# A nanobody on the helices and strand of a sigma factor domain

The surface this nanobody covered had two main parts: a helix that mixed charged side chains with hydrophobic ones, and the exposed edge of a neighbouring beta strand. The target was an RNA polymerase sigma factor 70 region 4 type 2 domain-containing protein from Alphaproteobacteria. All the structures and binding effects described here were computed, and none was measured.

Target sequence: MLSALNEFNVRPTDTFKITGSGGVVSIHKTKKDGRVESLRVRANGSFQQATRFDPSQISIIERRELEVGMYASGLSQAEIADLLGISQATVSLDLRKAKKR

Starting nanobody, 123 residues: QVQLQESGGGLVQPGGSLRLSCAASGDISSMGLVGWYRQAPGHQRELVAVKFRSGYTFYTESVKGRFTISRDNARKMVYLQMNSLKPEDTAVYYCNAVPSDDDDDDDDIPYYWGQGTQVTVSS

Computed backbone of the complex, before any changes:
């Protein structure tokens, strides 16, 4: 929905990514200090999710624990990557390390 | 081994409150994090809240300031206090727990729950 996108204020120093697949538009931006803000919207308006994540608040071990919890709850690796501001390859590697530990 | 059981859902009017409970069958003091997720019909599952063993908490923006996650290790409980409820909070809510990464035995980890508890916010 356009009103939700209007709240997603992108600054010149932000890195941002917009993707669309399966009727879902995903917007995430990474602040210069690494904080991640995400918005996911289904085109028919049936879904909106916004998150703000600060990776400086958790260790890499805690990041892996969070990914395990998200994945176990049914979130996709792509979704997890977008929420945390990391690559899907990094999520896949983190999940493999957590499983083997 | 830890098994989790959600309860406390129900029908509530907008502006109301509910407290969800998640009873653990074993000790949860060694869990690296506990969390709540939700899924409405026709929606993707959404992270709601997590609380790390360190005490740090993370909430999805739509619930921040209204929902509070907590854990009571002595009673083996995880809670989600939901205040100022809105119709968009209507969903099935799921609890999970993830062991600390410094535990070498990964066979004992309950990774997700298939049952959940229904919360309906409707006038």
């Amino acid at each position: 929905m356009l009103s939700a996108l209007n709240e997603f204020n992108v600054r010149p120093t932000d890195t941002f990514k917009i993707t669309g697949s399966g009727g879902v538009v995903s917007i995430h931006k990474t602040k210069k200090d690494g904080r991640v803000e995400s918005l996911r919207v289904r085109a028919n308006g049936s879904f909106q999710q916004a998150t703000r994540f600060d990776p400086s608040q958790i260790s890499i071990i805690e990041r892996r624990e969070l990914e395990v919890g998200m994945y176990a709850s049914g979130l996709s690796q792509a979704e997890i990557a977008d929420l945390l501001g990391i690559s899907q390859a990094t999520v896949s590697l983190d999940l493999r390390k957590a499983k083997k530990r | 081994q830890v098994q989790l059981q959600e309860s406390g859902g129900g029908l509530v009017q907008p502006g109301g409150s509910l407290r969800l409970s998640c009873a653990a069958s074993g000790d949860i003091s060694s869990m690296g994090l506990v969390g709540w997720y939700r899924q409405a019909p026709g929606h993707q599952r959404e992270l709601v809240a997590v609380k790390f063993r360190s005490g740090y908490t993370f909430y999805t923006e739509s619930v921040k300031g209204r929902f509070t996650i907590s854990r009571d290790n002595a009673r083996k409980m995880v809670y989600l206090q939901m205040n100022s409820l809105k119709p968009e909070d209507t969903a099935v809510y799921y609890c999970n727990a993830v062991p600390s990464d410094d535990d070498d035995d990964d066979d004992d980890i309950p990774y997700y729950w298939g049952q959940g508890t229904q919360v309906t916010v409707s006038s």

Residues are numbered sequentially along each chain, not by an antibody scheme. In the starting model, the nanobody's CDR1 and CDR3 loops met the target helix around E65 and V68. CDR2 covered target Q57, I58, E62 and L66, and reached the strand at T51 to F53. The framework also took part, with binder T60 and E61 hydrogen bonding to the backbone of target A50.

A script chose the replacements. Each mutant was built from, and compared with, the baseline, meaning the best design up to that point.

## CDR3 beside target V68

Put simply, V98K made the binder stick to the target far less tightly in the prediction. The binder's valine had rested against target E65 and V68, while the lysine mutant had no reliable bound structure. A lysine near a glutamate might look attractive, but this spot probably suited a compact hydrophobic group better than a long, charged one. The valine stayed.

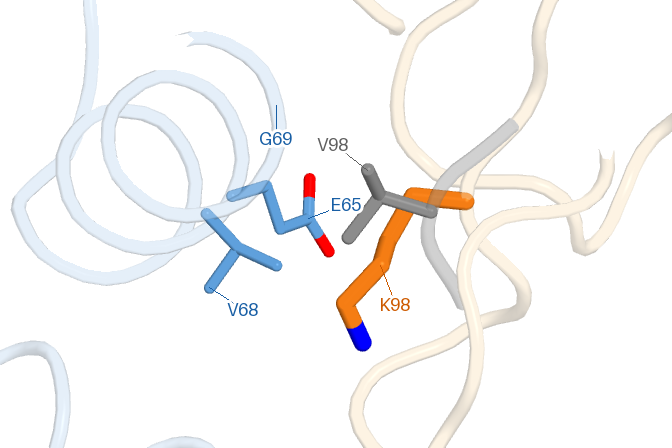
V98K beside target E65, V68 and G69, with the old side chain in gray, the new one in orange and target residues in blue. The close-ups each come from a single predicted structure, whose polar contacts are dashed; only those that persist from model to model count as bonds in the text.

Y111D probably left the binder holding the target more tightly, according to the model. The tyrosine had lain against target V68 and A72. The aspartate gave up A72, kept V68 and formed a salt bridge with target K100, near the end of the chain. Pairing with that positive charge seems to have been worth more than the ring's extra coverage. Y111D was carried forward as the new baseline.

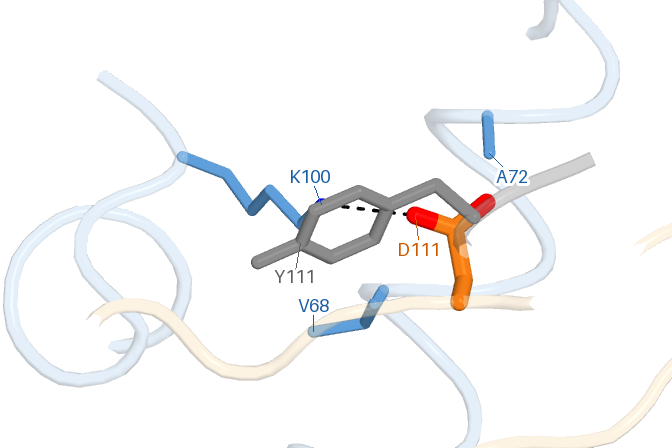
Y111D with target V68, A72 and K100.

## CDR2 beside target Q57 and I58

Introduced into the binder, Y56S gave a predicted affinity that was severely compromised. The tyrosine had leaned on target Q57 and I58, and with serine the complex could not be modelled with confidence. Serine retains a hydroxyl, but it presumably lacked the reach to cover the same surface.

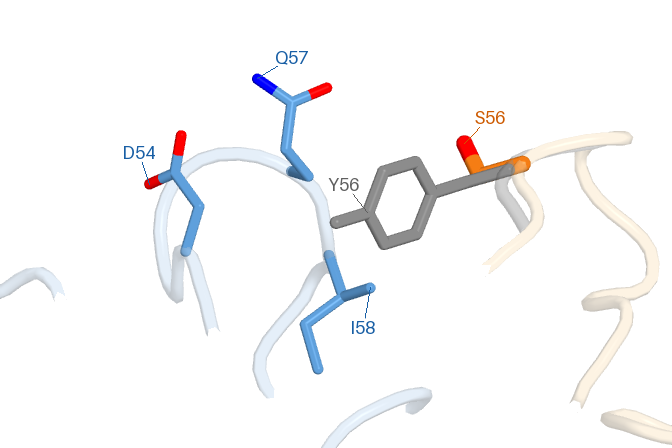
Y56S, laid onto the baseline pose, with target D54, Q57 and I58.

It seemed from the computation that the Y56W mutant bound much less strongly than the baseline. Again, no dependable arrangement emerged to replace the tyrosine's fit against target Q57 and I58. With both a smaller and a larger side chain faring badly, the site appeared to need something more specific than bulk. Y56 was kept.

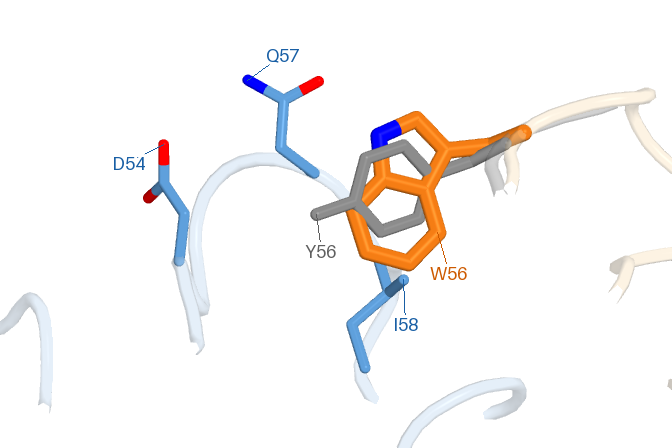
Y56W, superimposed on the baseline pose, near target D54, Q57 and I58.

## CDR3 facing target K100

At CDR3 position 111, D111H weakened predicted binding. Histidine touched target V68 and A72, as the original tyrosine had, but the salt bridge to K100 was gone. Elsewhere, binder Y37 lost its hydrogen bond to the target's M70 backbone, E46 left target Q49, and S54 lost its hydrogen bond to target E62. Both ring side chains had now fared worse than aspartate, which suggested that negative charge mattered more here than covering A72. D111 remained.

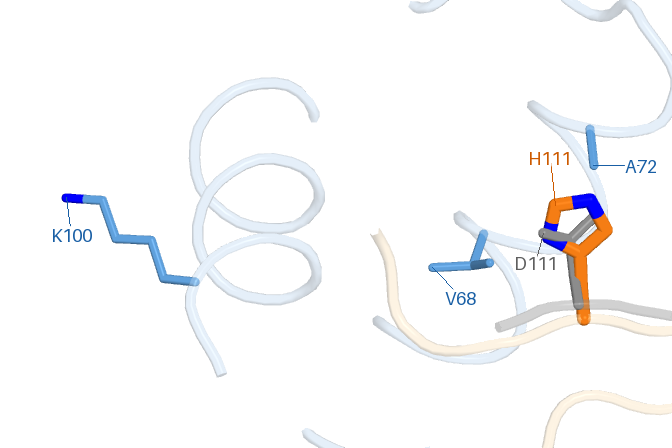
D111H alongside target V68, A72 and K100.

## CDR1 and CDR2 around target E62 to L66

In short, G32K was predicted to loosen the binder's grip greatly. The CDR1 glycine had only grazed target E65, and the lysine mutant found no convincing placement on the target. Such a light contact did not explain so large a loss. There may have been little room for a side chain, or the loop may have needed backbone angles that glycine adopts most easily. The baseline stood.

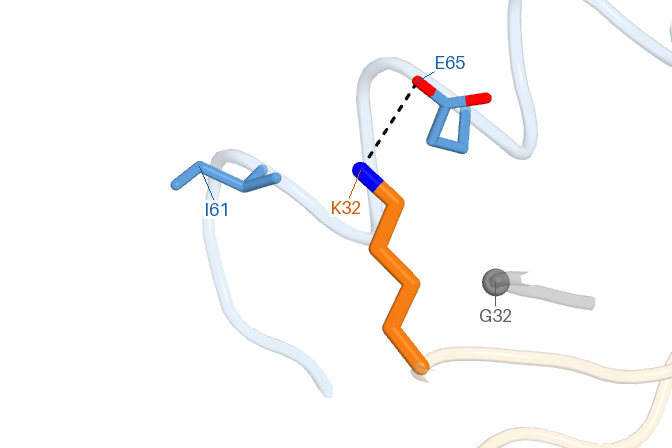
G32K near target I61 and E65.

S54G was expected to leave the binder attached far less tightly. The CDR2 serine had donated a hydrogen bond to target E62, which glycine has no side chain to make, and the mutant's binding position was uncertain. The missing hydroxyl may have contributed, as may the extra flexibility that glycine brings to a loop. The serine was retained.

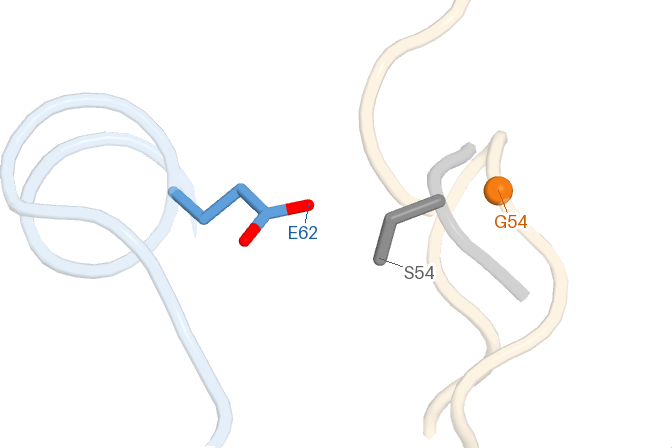
S54G, placed on the baseline pose, with target E62.

Introduced into CDR1, L33V gave a computed affinity that was essentially conserved. Valine sat against target E65 and L66 just as leucine had, so the shorter hydrophobic side chain apparently sufficed. Binder Y56 picked up target F53 and D54, while the contact between binder E46 and target Q49 disappeared, as did the hydrogen bond from binder S54 to target E62. Losing that bond at no evident cost suggested it was not the whole explanation for S54G. With no gain, the baseline kept L33.

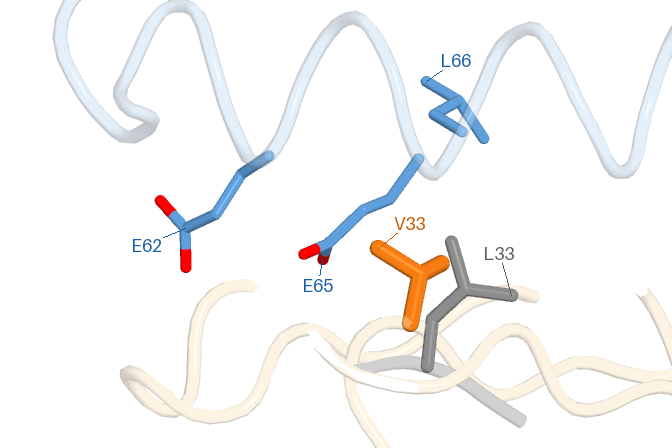
L33V with target E62, E65 and L66.

The F52S mutant appeared, in the model, to bind far more weakly than the baseline. This CDR2 phenylalanine had spanned target I58, E62 and L66, covering hydrophobic side chains on either side of the glutamate. Serine yielded no trustworthy complex, plausibly because a small polar group could not stand in for that nonpolar ring.

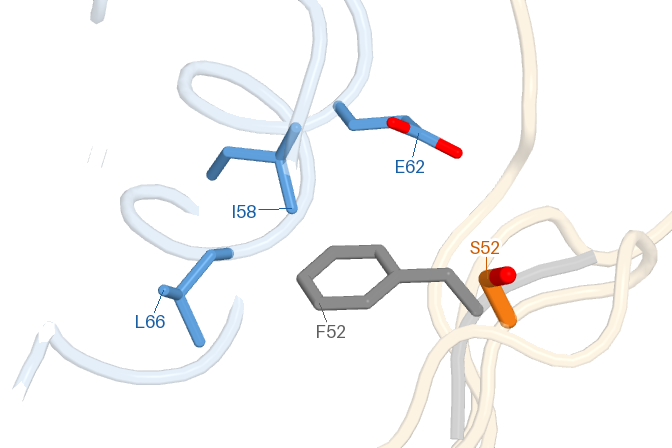
F52S, overlaid on the baseline pose, with target I58, E62 and L66.

At the same CDR2 position, F52Y sharply weakened predicted binding. Tyrosine preserved the ring that had lain across target I58, E62 and L66, yet this mutant also lacked a well-defined bound structure. The added hydroxyl may have been crowded, or buried without a partner. Taken together, the two replacements pointed to a close, nonpolar fit, and F52 stayed.

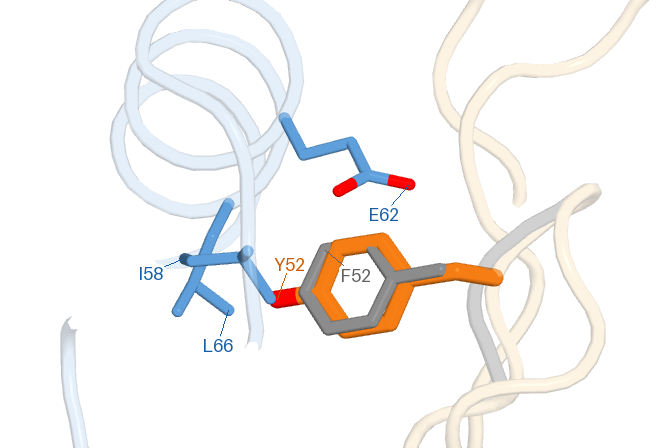
F52Y, laid onto the baseline pose, among target I58, E62 and L66.

## The helix from target Q57 to E65

Simply put, Y56R made the binder stick less tightly in the calculation. Where tyrosine had rested on target Q57 and I58, arginine kept touching Q57, hydrogen bonded to its side chain and backbone, and formed a salt bridge with E62. Binder Y37 and G42 also gained hydrogen bonds, to target G69 and R42 respectively.

However, arginine no longer covered I58. Binder F58 and E61 both came away from target T51, and binder S100 lost its hydrogen bond to target E65. The new polar contacts may explain why the drop was milder than with serine or tryptophan, but they evidently did not make up for the tyrosine, which was kept.

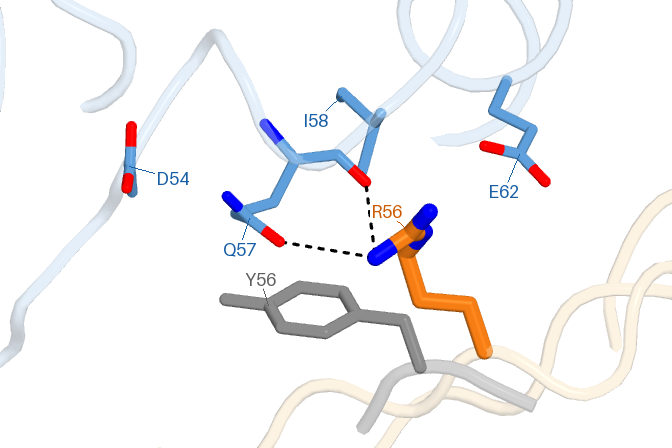
Y56R with target D54, Q57, I58 and E62.

S100T probably left the binder far less firmly bound, going by the prediction. The CDR3 serine had hydrogen bonded to target E65. Threonine also has a hydroxyl, but the mutant could not be placed reliably. Its extra methyl group may have crowded the site or changed the loop's preferred shape. The baseline was unchanged.

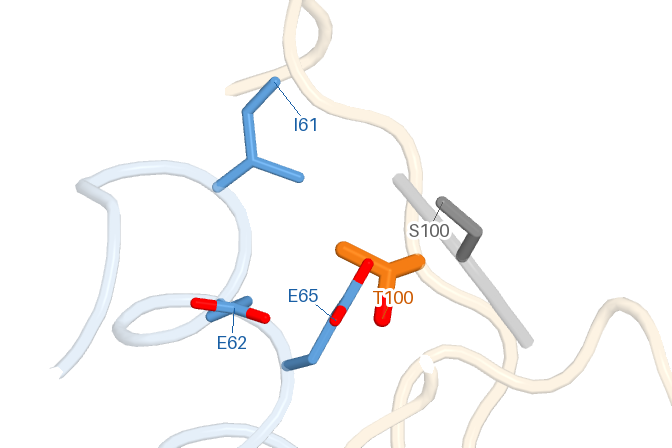
S100T, superimposed on the baseline pose, beside target I61, E62 and E65.

Placed in CDR1, G32R gave a modelled affinity that was badly compromised. As with lysine, the glycine's faint contact with target E65 gave way to a complex with no settled geometry. Neither long, positive side chain profited from the nearby glutamates, consistent with a limit on space or backbone shape. G32 stayed.

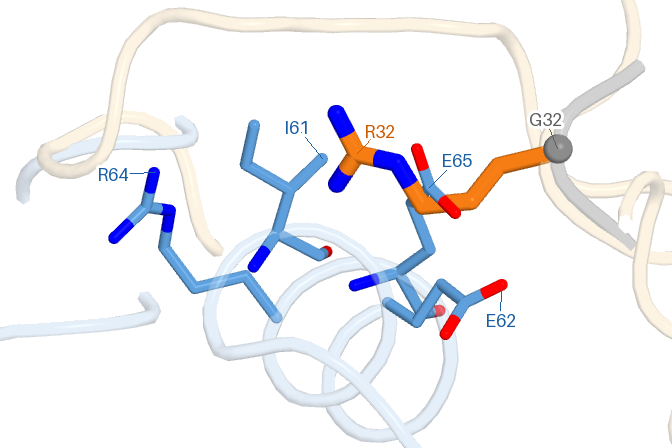
G32R, placed on the baseline pose, near target I61, E62, R64 and E65.

The Y56F mutant seemed to bind much less strongly than the baseline in the prediction. Phenylalanine still lay against target Q57 and I58, although binder E46 lost touch with target Q49 and binder S100 lost its hydrogen bond to target E65. The only chemical difference was the tyrosine's hydroxyl, for which no hydrogen bond to the target had been seen. The local contacts therefore did not account for the size of the drop. Tyrosine was retained.

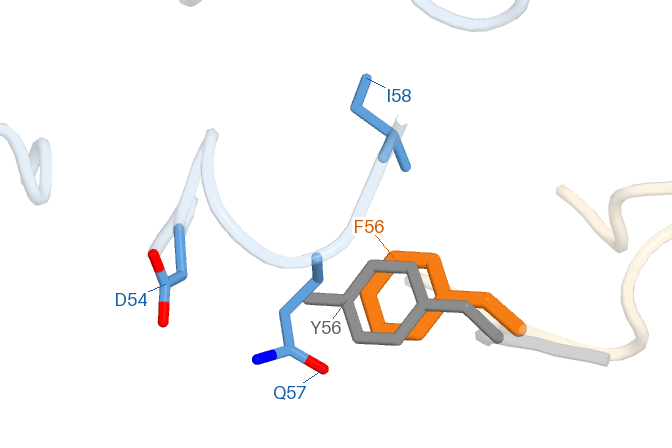
Y56F next to target D54, Q57 and I58.

## Around target G69 and the strand edge

At the base of CDR3, N96L greatly weakened computed binding. The asparagine had hydrogen bonded to the backbone of target G69 in the starting design, but only brushed that residue in the baseline. Leucine produced no credible bound arrangement. The slight contact offered little explanation, though a bulkier, nonpolar group may have fitted poorly so close to the helix backbone. N96 remained.

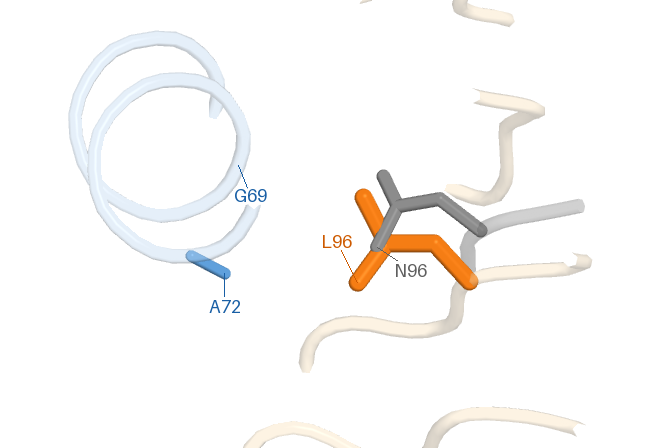
N96L with target G69 and A72.

Put plainly, F58W was predicted to make the binder stick far less tightly. The binder's phenylalanine had nestled against T51 and F53 on the target strand, and with tryptophan the docking was uncertain. The larger ring system may have been too wide for this spot, next to where the framework met the strand's backbone. The phenylalanine was kept.

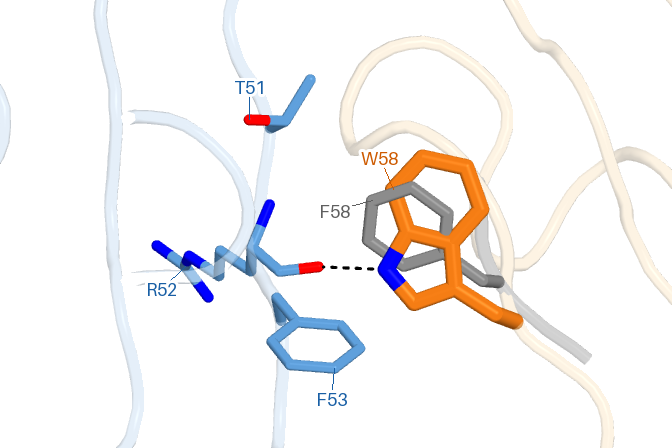
F58W beside target T51, R52 and F53.

## CDR2 and CDR3 along the helix

Y56I most likely left the binder holding on far less tightly, as modelled. Isoleucine might seem a natural partner for target I58, but the tyrosine's contacts with Q57 and I58 were replaced by no dependable structure. Hydrophobicity alone appeared insufficient. Tyrosine's particular combination of a flat ring and a polar tip may have been what suited this position, and it stayed.

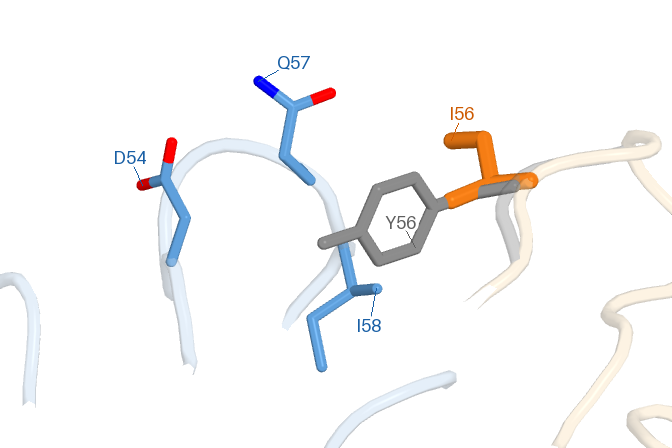
Y56I, overlaid on the baseline pose, with target D54, Q57 and I58.

Introduced into CDR3, P99A gave a predicted affinity that was improved. Proline and alanine both merely skimmed target E65, so the direct contact did not explain the gain. The visible change came two residues along, where binder D101 now rested against target I61. Removing proline's backbone constraint may have let the loop settle more comfortably on the helix. P99A was carried forward.

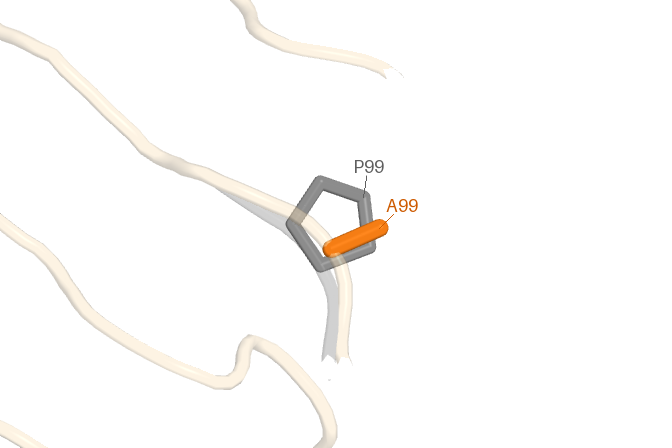
P99A in the binder, with no target residue close enough to be drawn.

## The resulting complex

The best design overall was Y111D+P99A. It was predicted to bind far better than the starting nanobody, although its modelled interface was only moderately confident.

Final sequence: QVQLQESGGGLVQPGGSLRLSCAASGDISSMGLVGWYRQAPGHQRELVAVKFRSGYTFYTESVKGRFTISRDNARKMVYLQMNSLKPEDTAVYYCNAVASDDDDDDDDIPDYWGQGTQVTVSS

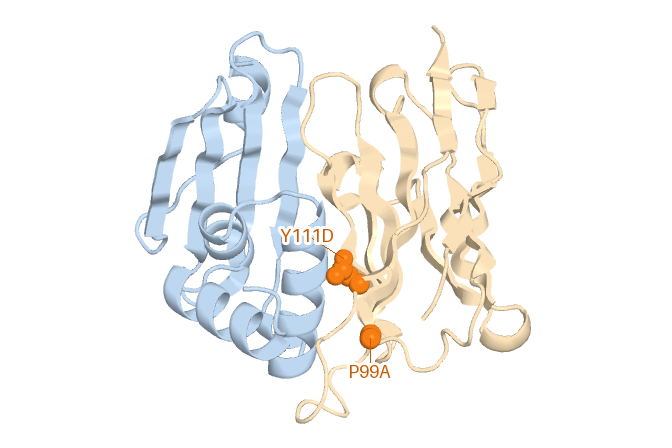
The whole final complex, with the target in pale blue, the binder in pale orange and the side chains changed from the start as orange spheres.

## What this target wants from a binder

On the helix, the predictions favored closely fitted side chains: phenylalanine at binder position 52 across target I58, E62 and L66, tyrosine at 56 against target Q57 and I58, and valine at 98 against target E65 and V68. Position 33 accepted leucine or valine. On the strand, they favored phenylalanine at 58 against target T51 and F53. Binder T60 and E61 also hydrogen bonded to the target's A50 backbone in the final model, though neither was varied.

In CDR3, they favored aspartate at 111 to pair with target K100, and alanine over proline at 99. The final model also had binder D101 paired with target R64, and binder I109 against target V68 and A98.

The predictions argued against adding lysine or arginine simply because target glutamates were close, since that fared poorly at binder positions 32, 56 and 98. They favored keeping the binder's small residues G32, S54, N96 and S100. Even modest-looking replacements were best avoided at closely fitted positions: F52Y, Y56F, F58W and S100T each carried a large predicted cost.